Substitutions in a minibinder against Clostridium Veg protein

Target, Veg protein from Clostridium: MELNKTIATIKKDIQNHLGEKVTLKANGGRKKILVNDGVIESVHPSIFVVRLENDTQRTVTYSYSDVLTKTVLLYYPV

Starting minibinder: DNEMSREIVAIFNFLQDNIYDEKKVRSVGRRMVRKARRLKRKDPLLAKFYIEHVKSILQYFLKREPGNKVIKKVLKELDEIAKQ

Co-folded model of the target and the binder:
């Protein structure tokens, strides 16, 4: 399995949800789980940006590699 | 590459936090241009990927502030380096 195919699939899935709500669950290390609700605001070659619902002046930024390694998990509401 | 991705994340977050501080935007813009020039001389393919990544971020902020002359200048300088 080629890593580039897996990254490309993750990027495509995120692009398909551009502008949609997402819940992010991030492994903060040391057994911490960070949960954020937001909207996928932009996608870029290596990263994507989520604008937080609880503070719309704030964004969180992750790479597609962070999704691949399960450093962050994405959940889309139905 | 994780190292490039982490740098791009850091650049985005810096701009998001400081977009209305012209001095800080100029500072990160100068860093981008200097790195692009260094990479162009040492590793032209990596320079191309770096320029692509930082331009995408700069264009995002320019859409939010279309009159941002600092970002426009940085984009122009990056385009000049890419043509070399």
């Amino acid at each position: 399995m080629e890593l580039n195919k897996t990254i490309a699939t993750i990027k495509k899935d995120i692009q398909n949800h551009l502008g949609e709500k997402v819940t992010l669950k991030a492994n903060g290390g040391r057994k911490k789980i960070l949960v954020n609700d937001g909207v996928i605001e932009s996608v870029h070659p290596s990263i994507f940006v989520v604008r937080l619902e609880n503070d719309t002046q704030r964004t969180v930024t992750y790479s597609y590699s962070d999704v691949l390694t399960k450093t962050v998990l994405l959940y889309y509401p139905v | 590459d994780n190292e490039m991705s982490r740098e791009i994340v850091a650049i985005f977050n810096f701009l998001q936090d400081n977009i209305y501080d012209e001095k800080k935007v100029r500072s990160v813009g100068r860093r981008m241009v200097r790195k692009a020039r260094r990479l162009k001389r040492k590793d032209p393919l990596l320079a191309k990927f770096y320029i692509e990544h930082v331009k995408s971020i700069l264009q995002y902020f320019l859409k939010r502030e279309p009159g941002n002359k600092v970002i426009k200048k940085v984009l122009k300088e990056l385009d000049e380096i890419a043509k070399q």

Every structure and outcome here is a computed prediction, and none rests on a binding measurement.

Problem. What do F12Y and Q16R, both in binder helix 1, do to the starting design?

Solution. Predicted binding is reduced, so the starting design remains the parent. Y12 keeps the phenylalanine's packing against target I47 and V49 and adds T61. R16 hydrogen-bonds to target T59, which glutamine only grazed. These added contacts do not explain the loss, though the tyrosine hydroxyl may suit a nonpolar patch poorly.

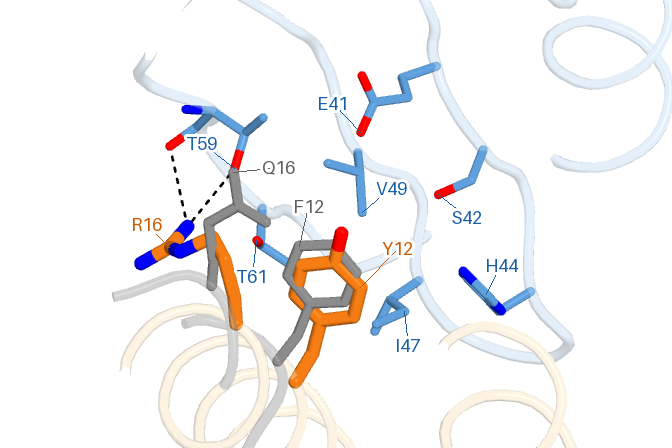
F12Y and Q16R near target I47, V49, T59 and T61, with old side chains gray, new ones orange and target residues blue. Only one of the repeated predictions is pictured each time, with dashes for its possible hydrogen bonds; the description keeps to bonds found in a majority of the models.

Problem. How does a variant with F12L and N13D in helix 1 fare?

Solution. The predicted loss is large, and no reliable bound arrangement emerges. The parent's F12 lies against target I47 and V49, and its N13 hydrogen-bonds to target T61. Leucine may cover too little of that surface, or aspartate's charge may be unwelcome.

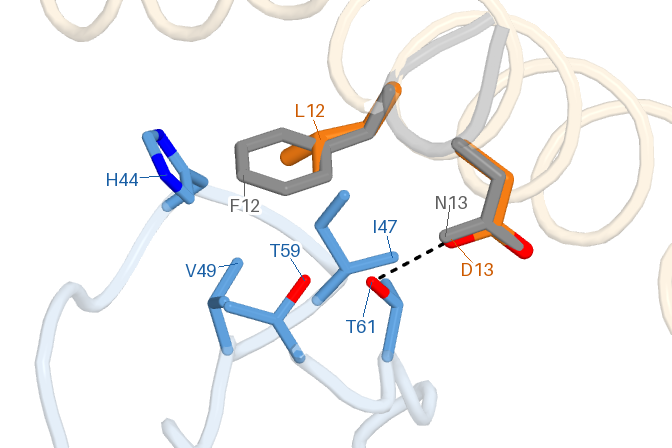
F12L and N13D with target I47, V49 and T61.

Problem. What follows from V9K in helix 1 and L46M in helix 3?

Solution. A predicted gain makes this variant the parent. Like valine, K9 packs against target I47 and T61, but it also reaches Y62 and forms a salt bridge with D66. Binder I57 gains contact with target H44, while binder N13 loses its hydrogen bond. Position 46 has no lasting target contact either way, so the lysine is the likelier cause, though it is not tested alone.

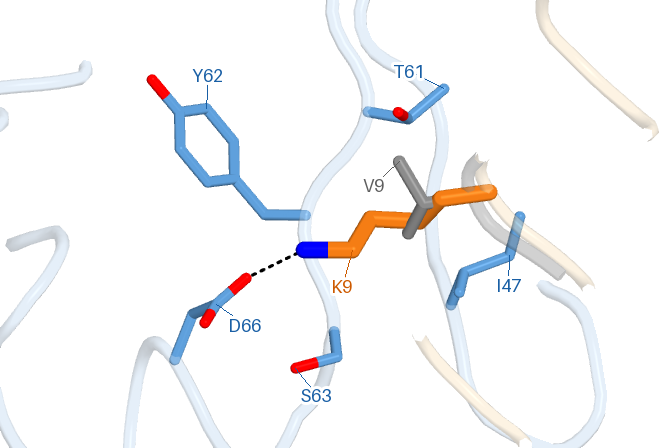
V9K with target I47, T61, Y62 and D66.

Problem. What is the effect of S5A in helix 1 with M32L in helix 2?

Solution. Predicted binding is improved, and both are carried forward. Position 5 only brushes target S46, I47 and S63 before and after, and position 32 makes no consistent target contact. The contacts offer no explanation, although alanine generally stabilizes a helix better than serine.

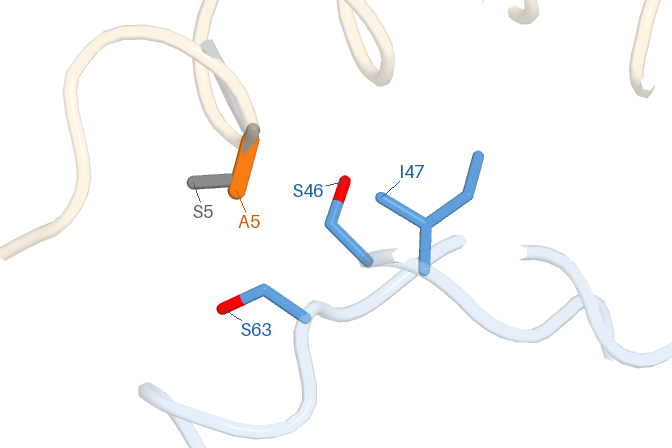
S5A with target S46, I47 and S63.

Problem. How do K9L and F12I in helix 1 compare with the parent?

Solution. They bring a large predicted loss, with no dependable placement on the target. Leucine cannot reproduce K9's salt bridge to target D66, and branched isoleucine lacks the flat ring that F12 lays over target I47, V49 and T61. Either could be responsible.

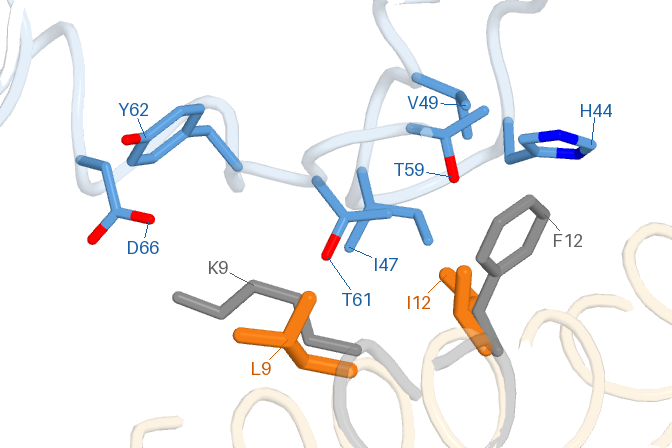
K9L and F12I with target I47, V49, T61 and D66.

Problem. What does A5L do by itself in helix 1?

Solution. Predicted binding is reduced, and alanine stays. L5 still skims target S46 and S63 but no longer I47. Binder E52 gains packing with target P45, but binder F12 loses target I47 and binder Y60 loses a hydrogen bond to target R51. The extra bulk may nudge the binder out of position.

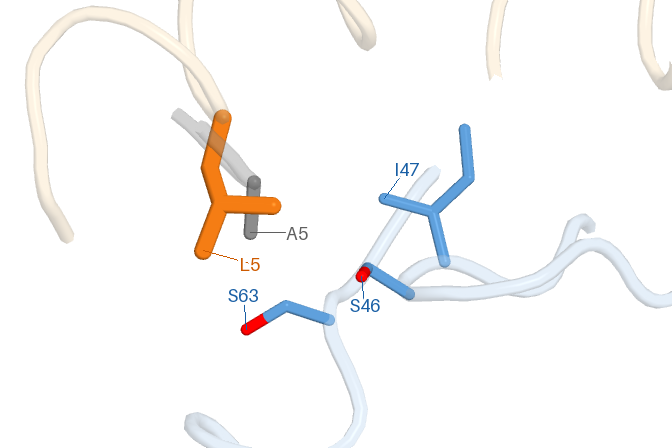
A5L with target S46, I47 and S63.

Problem. What happens with I57Q and Y60L in helix 3?

Solution. Predicted binding falls sharply, leaving no trustworthy complex. In the parent, I57 rests on target H44, while Y60 packs against target E41, S42 and H44 and hydrogen-bonds to E41 and R51. Leucine cannot make those bonds and glutamine adds polarity at a packing site, so both plausibly contribute.

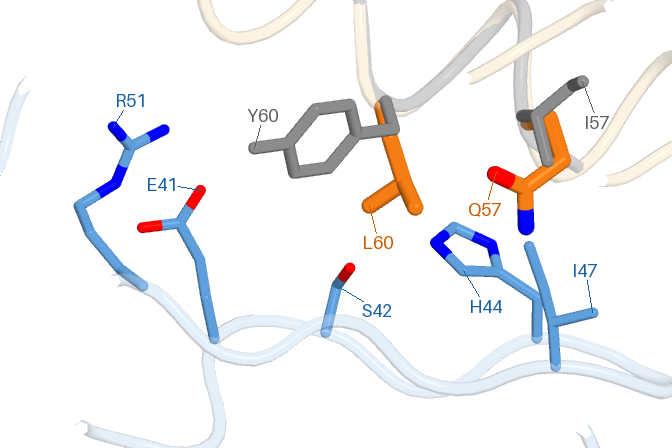
I57Q and Y60L with target E41, S42, H44 and R51.

Problem. How does the parent respond to F12V in helix 1 and Y60T in helix 3?

Solution. The result is a large predicted loss, without a settled binding position. Two aromatic rings give way to short, branched side chains, which probably cannot reach target V49 from position 12 or target E41 from position 60.

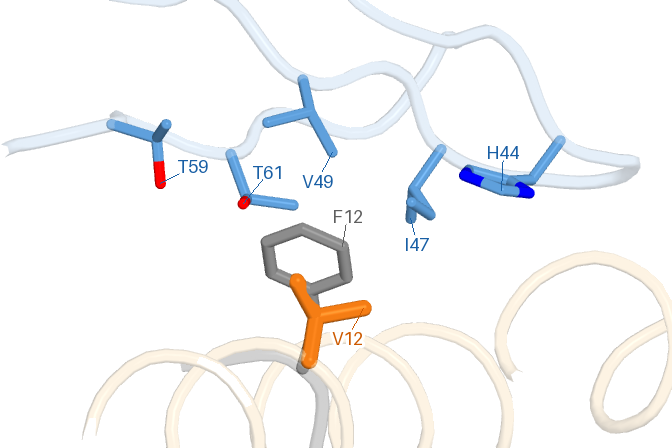
F12V with target H44, I47, V49 and T61.

Problem. What does I8M alone do in helix 1?

Solution. It gives a predicted gain and joins the parent. M8 packs against target I47, as isoleucine did. Binder K9 picks up target S63, but K9 and F12 both lose target I47, and binder Y60 loses its bond to target R51. Flexible methionine may fit I47 better, though the contacts do not show why.

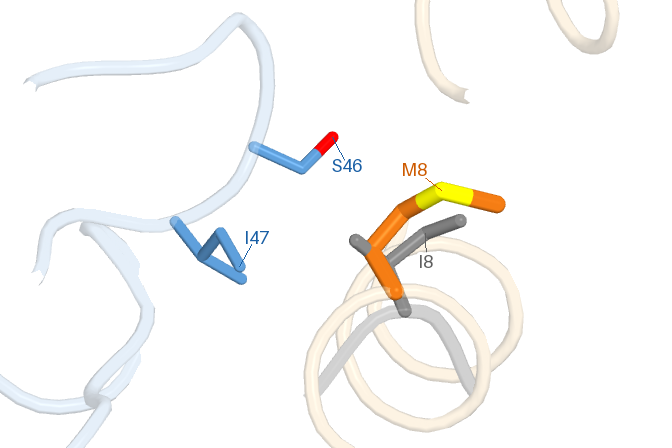
I8M with target S46 and I47.

Problem. What comes of pairing K9S with Q16R in helix 1?

Solution. Predicted binding is greatly reduced, and the binder shifts on the target. K9 packed against target T61, Y62 and S63 and paired with D66, whereas neither S9 nor R16 holds a stable contact. Losing the lysine's reach and charge is a likely cause, but Q16R also appears in an earlier losing variant.

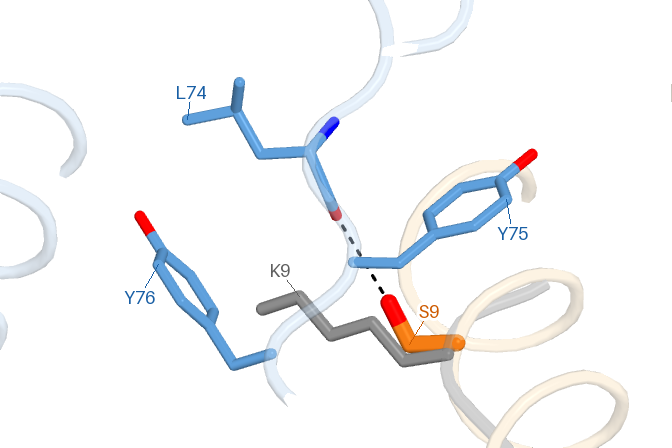
K9S with target L74, Y75 and Y76.

Problem. How do F12Q in helix 1 and R64A in helix 3 fare?

Solution. There is a large predicted loss, and the binder cannot be placed with confidence. Polar glutamine replaces the ring lying on target V49 and T61. Alanine removes R64's salt bridge with target E41, along with its possible repulsion from target R51. The two effects cannot be separated.

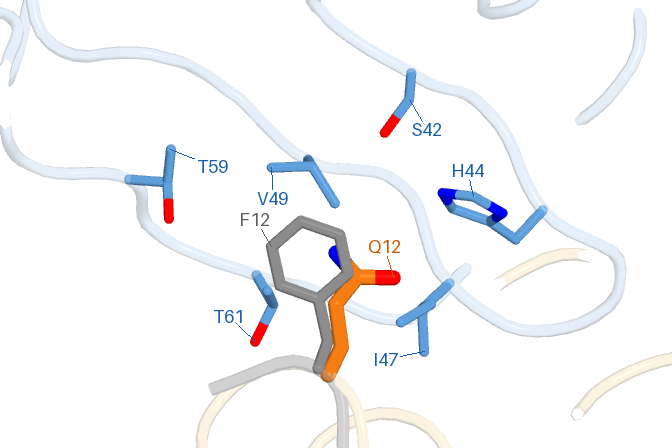
F12Q with target I47, V49 and T61.

Problem. What do N13Y and Q16E in helix 1 do?

Solution. The outcome is a predicted loss, so the parent stands. Both original residues made only glancing contact. Y13 now packs against target T61 and hydrogen-bonds to its backbone, while E16 forms a salt bridge with target R51 and a hydrogen bond to T59. The contacts leave the loss unexplained, but new polar bonds do not always repay the cost of displacing water.

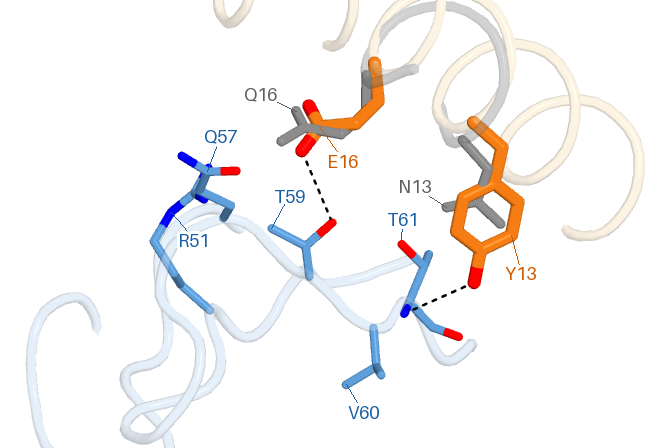
N13Y and Q16E with target R51, T59 and T61.

Problem. What is the effect of F12N in helix 1 with E52H in helix 3?

Solution. Predicted binding drops steeply, and no convincing complex forms. Binder E52 only grazed target P45, whereas F12 covered target V49 and T61. Small, polar asparagine is therefore the stronger suspect, in line with the other replacements of F12.

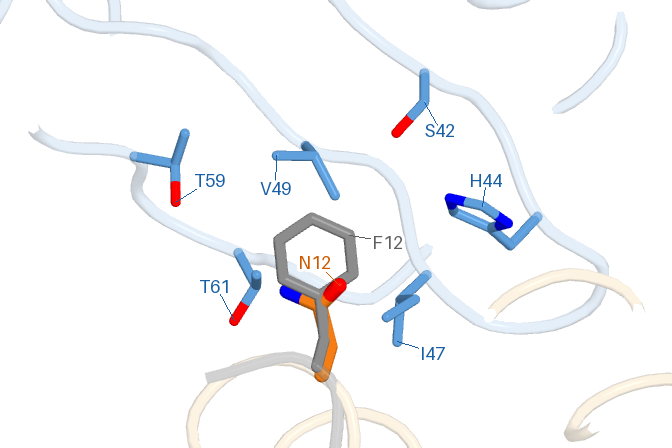
F12N with target I47, V49 and T61.

Problem. How does a variant with H53D in helix 3 and E65Q in the following loop compare?

Solution. Predicted binding is improved, and it becomes the parent. D53 keeps histidine's packing on target P45 and S46 and its hydrogen bond to S46, then adds a bond to the S46 backbone. Binder F12 also regains target I47. A carboxylate accepts hydrogen bonds well, which may suit this target loop. Position 65 has no persistent target contact, but a contribution from E65Q cannot be excluded.

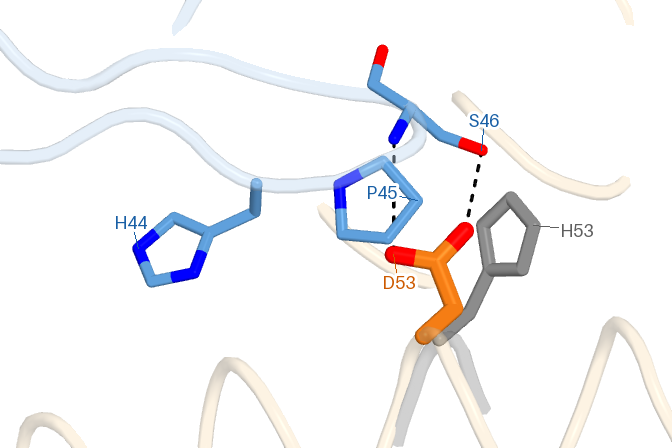
H53D with target H44, P45 and S46.

Problem. What follows from Q16A in helix 1 and I57K in helix 3?

Solution. A large predicted loss follows, with no reliable docking position. Q16 made only light contact with target R51, Q57 and T59. The likelier problem is a charged lysine where nonpolar I57 packed against target H44.

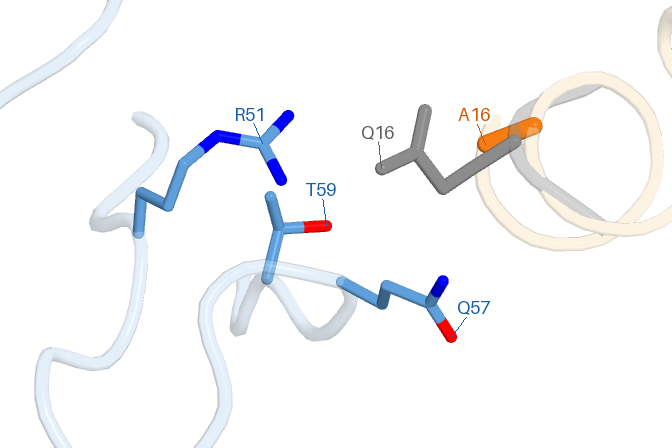
Q16A with target R51, Q57 and T59.

Problem. What happens with D53I and I57M in helix 3?

Solution. Predicted binding is much reduced, and the bound arrangement is uncertain. Isoleucine's side chain cannot make D53's hydrogen bonds to target S46. Methionine stays nonpolar but may fit target H44 differently, so neither takes sole blame.

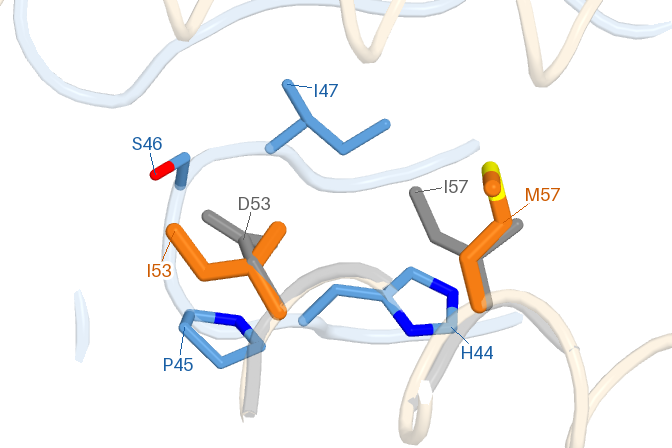
D53I and I57M with target H44, P45 and S46.

The best design carries S5A, I8M, V9K, M32L, L46M, H53D and E65Q. It shows a large predicted gain over the start, with a confidently modelled interface.

Its sequence: DNEMAREMKAIFNFLQDNIYDEKKVRSVGRRLVRKARRLKRKDPLMAKFYIEDVKSILQYFLKRQPGNKVIKKVLKELDEIAKQ

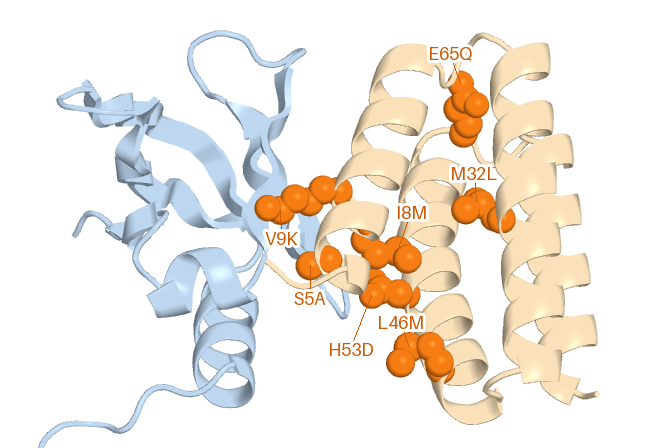
The whole final complex, with the target pale blue, the binder pale orange and side chains that differ from the start as orange spheres.

The predictions favor a binder that grips this target with helices 1 and 3. In helix 1, they favor methionine at 8 against target I47, phenylalanine at 12 over target I47, V49 and T61, and lysine at 9 reaching along target T61 to S63 toward D66. Position 5 does best kept small. Nearby, binder D1 hydrogen-bonds to target S63 and S65.

In helix 3, they favor aspartate at 53 bonding to target S46, isoleucine at 57 against target H44, and tyrosine at 60 bonding to target E41 and R51. Binder S56 adds a hydrogen bond to target H44, and binder R64 pairs with target E41.

The predictions disfavor bulk at 5, giving up the lysine at 9 or the aspartate at 53, and replacing F12, I57 or Y60, though most of this evidence comes from paired substitutions. Variants that add polar contacts from positions 13 and 16 also show predicted losses, so more contacts alone do not make a better design.